The binder covers a patch of helices and loops on the target, a NadR/Ttd14 AAA domain-containing protein, where aromatic and aliphatic side chains lie among charged ones.

Target sequence: MERYSPFIITGGPGAGKTTLLDALAAHHCVTFSEVPRMLIEEQSKQEDGILPWNQLAAFAELCFIEMMRQKHKASSSESLSFLDRAIPDICAYLNFGNEQVPSEVLEQAKTGYQSIVFTCEPNIETYVQDEVRPYPFEEALQIHRQLIKQYQSLGYRCITVPFSHLDQRVDFVLTESYAHLGLMA

Starting binder, a 63-residue minibinder with two helices: MSDEEAAKKILKVIKENFKKAEEAKKKLKENGGDDDDLRSLIIFLFMQMDIAAQVLEDLLKRQ

Backbone model:
């Protein structure tokens, strides 16, 4: 039985990342939930919850613990596995917030993942600016670009998932994953 | 705490960060665009808004 390190899928705001992850799961891949999103929902319902806008370093530690659990579980999977963000995203959050990245977090950000990373880029045709996302598309794209720079600085090769129909995006990710692993699609 | 109460708090965070980001962008423009600390702050504020927006969408159960 062959076991493979997980692939990371990341990206900026409004880029269809969650929809892509759900579609991969429907194609029999193992997928893992977006840790920061899950933790913010849980913590925001507590009176003294740990949230990134008040306690960035503590929140990053909560994310790190859970992302380590995801990485370990994904690495024992016999199916292709995809993470909806990973420890490199936490490094990016800490760096942008002018917090030091703990040495263990940095070390773990570089290991146990596939060396290619799939990125979902915001697209002007689908970006919605509203009360939930009040900033214009250019800022969404800038967030994406800065996130990609953080991944590259850790040694990852970022592969943009084409802006296309969902089935074609799934086919792209699977094809590139198999090619990277030296497998036939 | 209810989903509605959490959503209101998160929306307040988004609004506060947007205001701060717009102020920082104005300062950066006044500095001729050459202030790495302001640039990092702007990115950070927008990234925090994006994380908050994702959770807010889940709580509102948008399609």
């Amino acid at each position: 039985m062959e076991r493979y390190s997980p692939f990371i899928i990341t990206g900026g705001p409004g880029a269809g990342k969650t929809t892509l992850l759900d579609a991969l799961a429907a194609h029999h891949c193992v997928t893992f939930s977006e840790v920061p999103r899950m933790l913010i929902e849980e913590q925001s319902k507590q009176e003294d919850g740990i949230l990134p806008w008040n306690q960035l370093a503590a929140f990053a530690e909560l994310c790190f613990i859970e992302m380590m659990r995801q990485k370990h579980k994904a690495s024992s999977s016999e199916s292709l596995s995809f993470l909806d963000r990973a420890i490199p995203d936490i490094c990016a959050y800490l760096n942008f917030g002018n917090e030091q990245v703990p040495s263990e977090v940095l070390e773990q950000a570089k290991t146990g993942y596939q060396s290619i990373v799939f990125t979902c880029e915001p697209n002007i045709e689908t970006y919605v600016q509203d009360e939930v996302r009040p900033y214009p598309f250019e800022e969404a794209l800038q967030i994406h670009r800065q996130l990609i720079k953080q991944y590259q600085s850790l040694g990852y090769r970022c592969i943009t998932v084409p802006f296309s129909h969902l089935d074609q995006r799934v086919d792209f990710v699977l094809t590139e994953s198999y090619a990277h692993l030296g497998l036939m699609a | 705490m209810s989903d509605e109460e959490a959503a209101k708090k998160i929306l307040k965070v988004i609004k506060e960060n947007f205001k701060k980001a717009e102020e920082a962008k104005k300062k950066l423009k006044e500095n001729g665009g050459d202030d790495d600390d302001l640039r990092s702050l702007i990115i950070f504020l927008f990234m925090q808004m994006d994380i908050a927006a994702q959770v807010l969408e889940d709580l509102l159960k948008r399609q």

All structures here are computed, and each effect on binding is a model's judgement of the interface rather than a measurement. Each mutant is built on the template, meaning the best design so far, and compared with it.

Change: K15→R and F18→Q, in the first helix. The predicted hold on the target is neither tighter nor looser. R15 trades a salt bridge with target E131 for a hydrogen bond to its backbone, while Q18 keeps target P134 but loses Y135. The starting design remains the template.

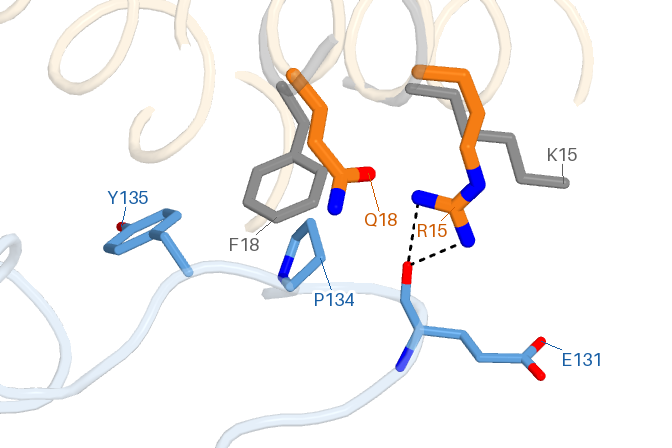
K15→R and F18→Q near target E131, P134 and Y135, with old side chains gray, new ones orange and target residues blue. These views use one predicted model apiece and draw its polar contacts as dashes; the discussion ignores those that don't recur across predictions.

What A53→R with L59→H produces is much weaker predicted binding. The small A53 fits against target V132 and R133; arginine loses V132 and sets one positive charge beside another, probably at a cost. H59 also gives up the leucine's contact with target E41, so either substitution could be responsible.

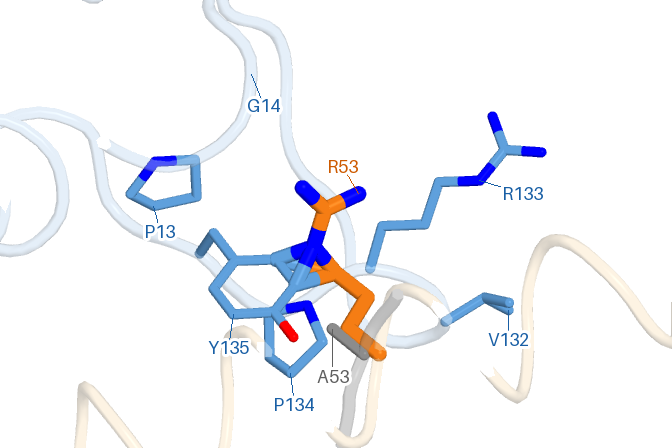
A53→R beside target V132, R133 and P134.

For M1→H with E57→R, the prediction is no real change from the template. H1 extends the binder's tip from target K45 to Q46 and E47. R57 turns a salt bridge with target R133 into a like-charge pairing but finds a new partner in target D130, which may compensate.

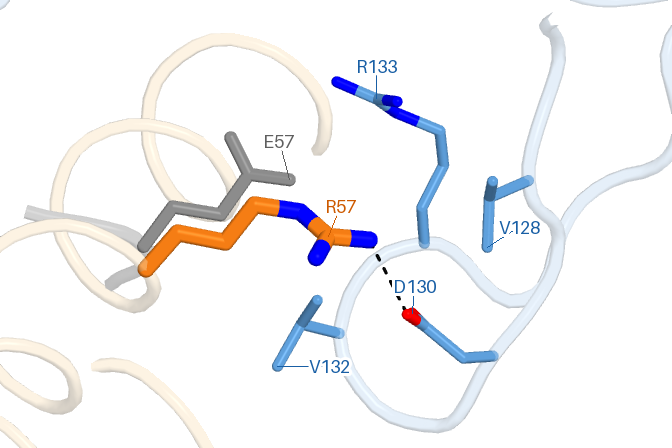
E57→R among target D130, V132 and R133.

At a quick pass, I51→P with E57→A seems binding-neutral in the model. Proline keeps target I40 and exchanges Y93 for P36. A57 loses the bridge to target R133, while binder D50 gains one to target R85. Proline often disrupts helices, but appears tolerated here.

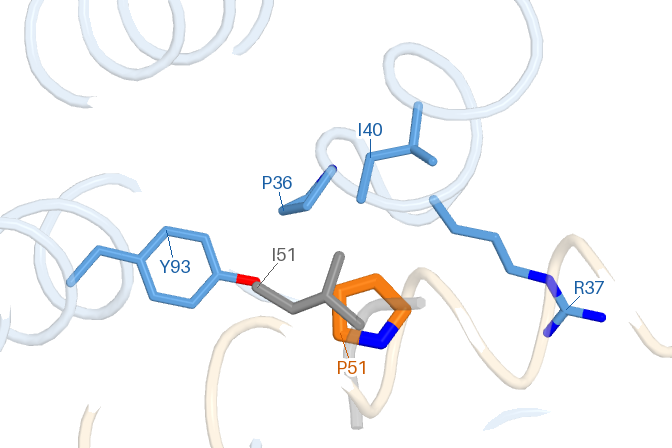
I51→P near target P36, I40 and Y93.

With M47→L and V55→I, the predicted hold is far looser. L47 still meets target Y93 and F96 but no longer reaches I143. I55 keeps target R37 and I40 but loses E41, as does binder L59. Both substitutions preserve hydrophobic character, so shape seems to matter at one or both sites.

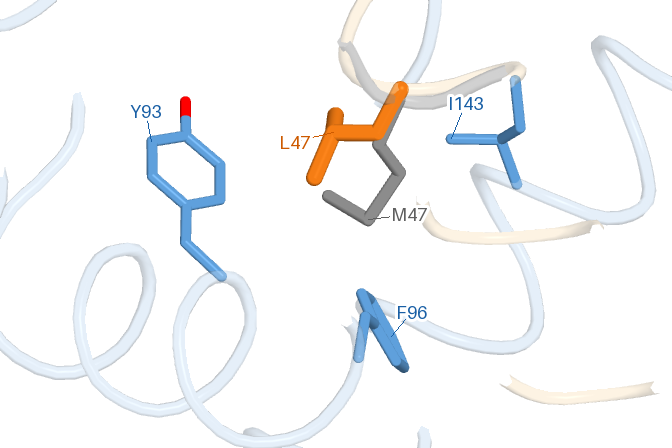
M47→L against target Y93, F96 and I143.

I43→D with L56→N leaves predicted binding about the same. D43 abandons target F96 and Q146 and hydrogen-bonds to Q142, close to the like-charged E139. N56 only grazes target V132. A new salt bridge from binder R39 to target E139 may offset the lost hydrophobic contact.

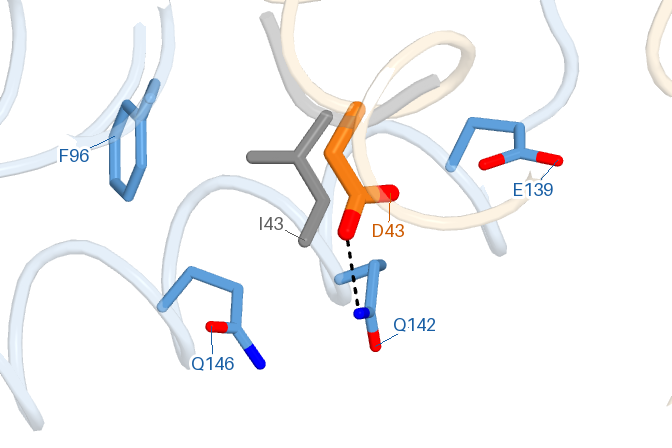
I43→D near target F96, E139, Q142 and Q146.

Q48→F with V55→E is a large predicted regression from the template. F48 reaches target P52, L56 and Y93 but loses W53, whose backbone the glutamine hydrogen-bonds. E55 leaves target I40 and brings an acid next to E41. Lost contacts and repulsion could both contribute.

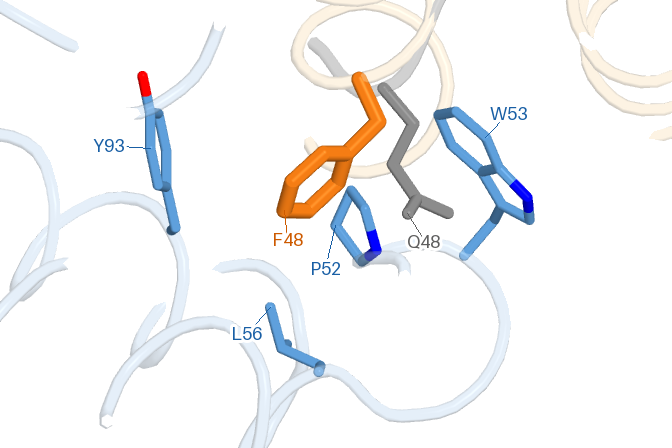
Q48→F among target P52, W53, L56 and Y93.

Q48→R with Q54→L seems, by computation, to hurt binding. R48 stays against target W53 without the backbone hydrogen bond, and L54 touches target R37 as glutamine does. The missing bond, with no new contact in return, is a plausible cause.

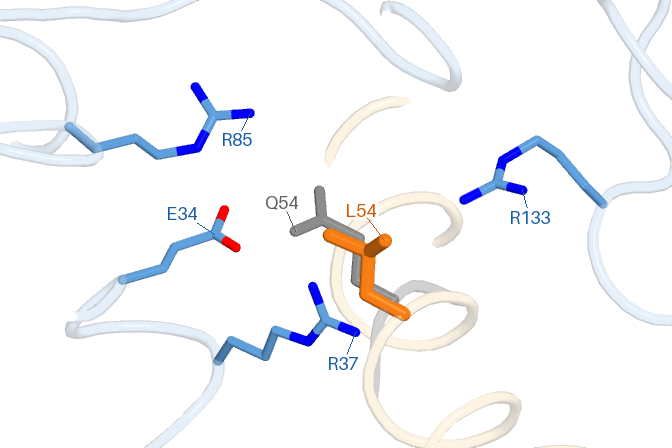
Q54→L near target E34, R37, R85 and R133.

Change: Q54→R and L59→N. The expected hold is looser. R54 gains a salt bridge with target E34 and a hydrogen bond to T18, but sits near the positive K17 and R37. N59 scarcely reaches target E41. The new bonds apparently do not repay the repulsion, the lost leucine contact, or both.

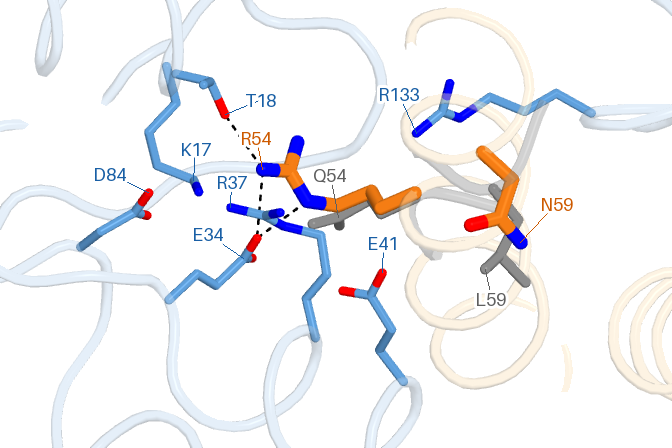
Q54→R and L59→N with target K17, T18, E34, R37 and E41.

What I51→P with Q54→G produces is tighter predicted binding. P51 leaves target Y93 to lie against P36, R37 and I40, and G54 hydrogen-bonds to target R37 through its backbone. Binder M47 also gains target A92. Proline brought no gain alongside A57, so removing the side chain at 54 may be what lets the helix settle closer, though glycine is not tested alone. This mutant becomes the template.

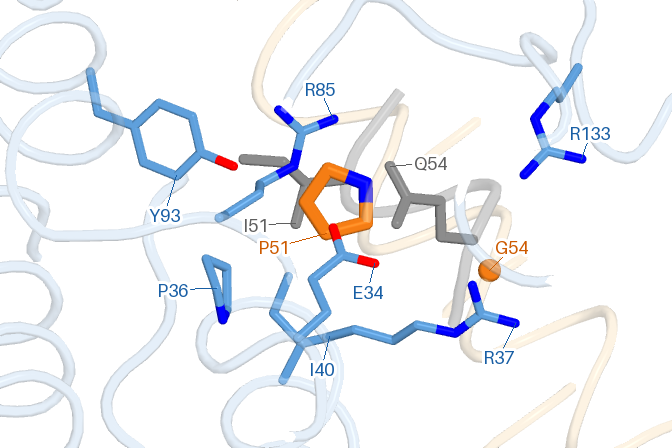
I51→P and Q54→G by target P36, R37, I40 and Y93.

For Q48→R with M49→R, the model predicts a steep regression. R48 keeps target W53 but moves its hydrogen bond to the backbone of P52. R49 loses the methionine's contact with target Y135 and finds no lasting partner. Binder F44 and M47 lose target L56 and L147, respectively, suggesting that the two charges unsettle the hydrophobic centre.

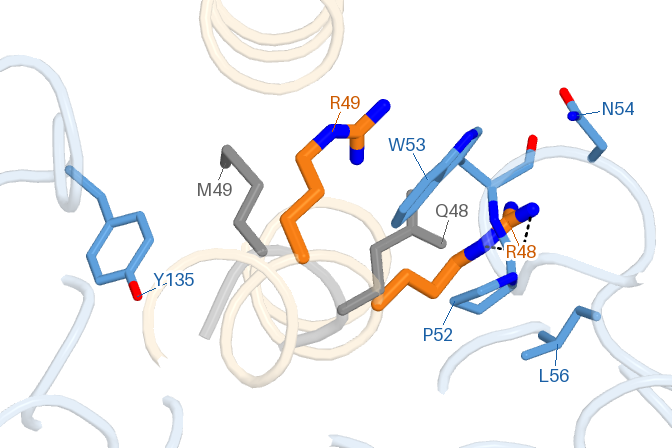
Q48→R and M49→R near target P52, W53 and Y135.

L56→M with E57→A looks binding-neutral in the prediction. Methionine covers target V132 as leucine does. A57 drops the salt bridge to target R133 and only brushes R37, a further sign that this bridge is dispensable.

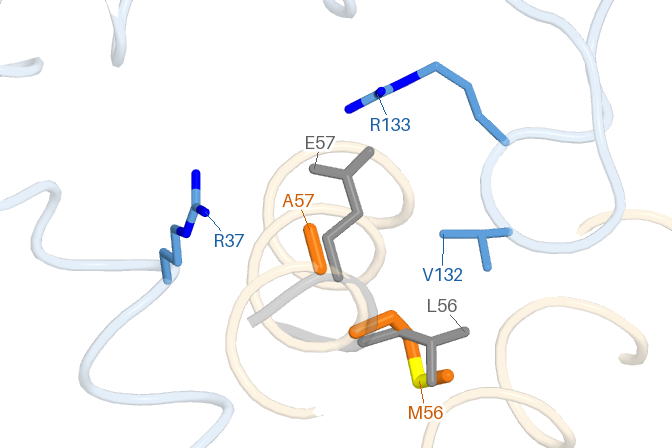
L56→M and E57→A near target R37, V132 and R133.

With A6→Q and V55→F, the computed hold is much looser. Q6 adds hydrogen bonds to target S44 and the backbone of E41, but binder M1 and D3 lose target K45. F55 retains only E41 of the valine's three target partners, losing R37 and I40. The ring may be too bulky, although the shifted contacts at the binder's tip could also matter.

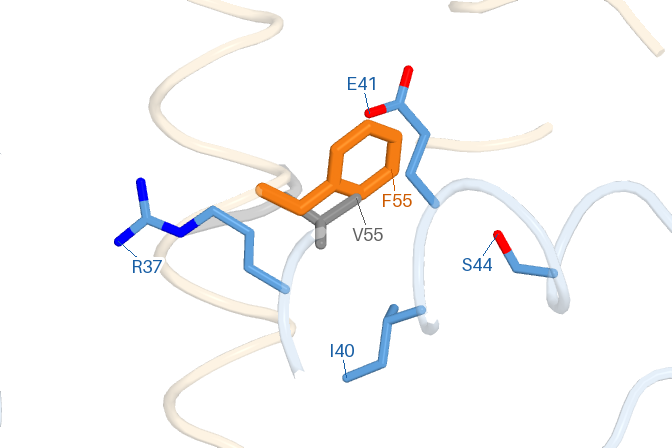
V55→F beside target R37, I40, E41 and S44.

F46→L with Q48→M yields tighter predicted binding. L46 keeps the phenylalanine's target partners, Y135, E139 and I143. M48 forgoes the backbone hydrogen bond but touches target P52, W53 and Y93 together, and binder N17 now meets W53 too. A flexible, uncharged chain plausibly suits this aromatic cluster, whereas phenylalanine lost W53 and arginine did not reach Y93. The leucine may share the credit. Both substitutions enter the template.

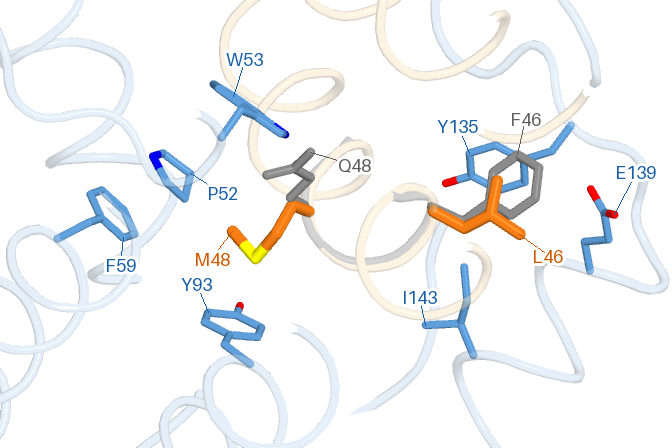
F46→L and Q48→M with target P52, W53, Y93, Y135, E139 and I143.

A21→K with L41→T gives no predicted change from the template. K21 forms a salt bridge with target E139, where alanine has no stable contact, and T41, like leucine, only skims target F96. Elsewhere, binder N17, M47 and D50 lose their links to target W53, I143 and R133, respectively, perhaps cancelling the gain. Neither substitution is kept.

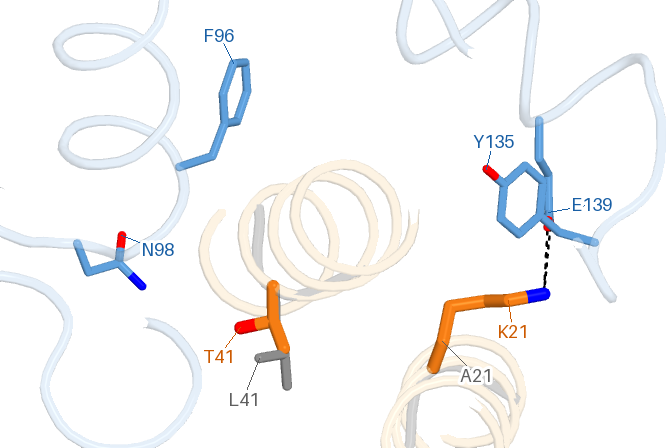
A21→K and L41→T near target F96, N98 and E139.

The best design overall carries F46→L, Q48→M, I51→P and Q54→G. Its interface is modelled with confidence, and its predicted binding is far better than that of the starting design.

Final sequence: MSDEEAAKKILKVIKENFKKAEEAKKKLKENGGDDDDLRSLIIFLLMMMDPAAGVLEDLLKRQ

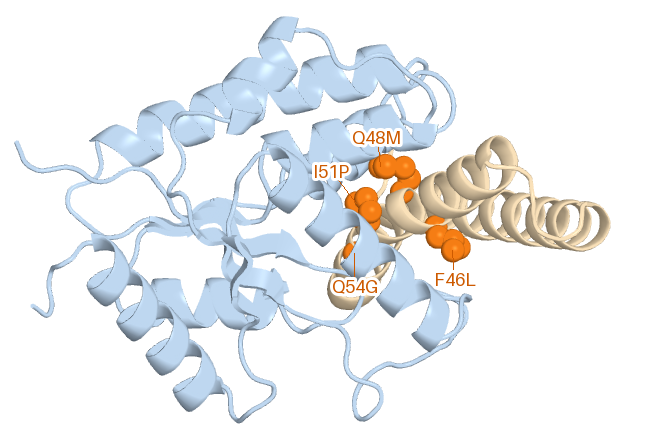
The final complex, with the target pale blue, the binder pale orange and side chains that differ from the start as orange spheres.

The predictions favor a second helix with a hydrophobic centre, though paired substitutions leave each position's share uncertain. Binder F44 and M47 cover target F96 and its neighbours, L46 and M49 meet target Y135, and a flexible nonpolar M48 spans target P52, W53 and Y93. Further along, compact residues are preferred: P51, G54 and V55 around target R37, and A53 against target V132 and R133. Binder L59 is worth keeping against target E41, and the acidic D50 complements target R85 and R133. Binder positions 15, 18, 43, 56 and 57 appear more forgiving.

The predictions argue against arginine at binder positions 48, 49, 53 and 54, larger or acidic replacements for V55, and polar residues at 59. Even leucine for M47 warrants caution. Close fit appears to count for more on this surface than additional salt bridges.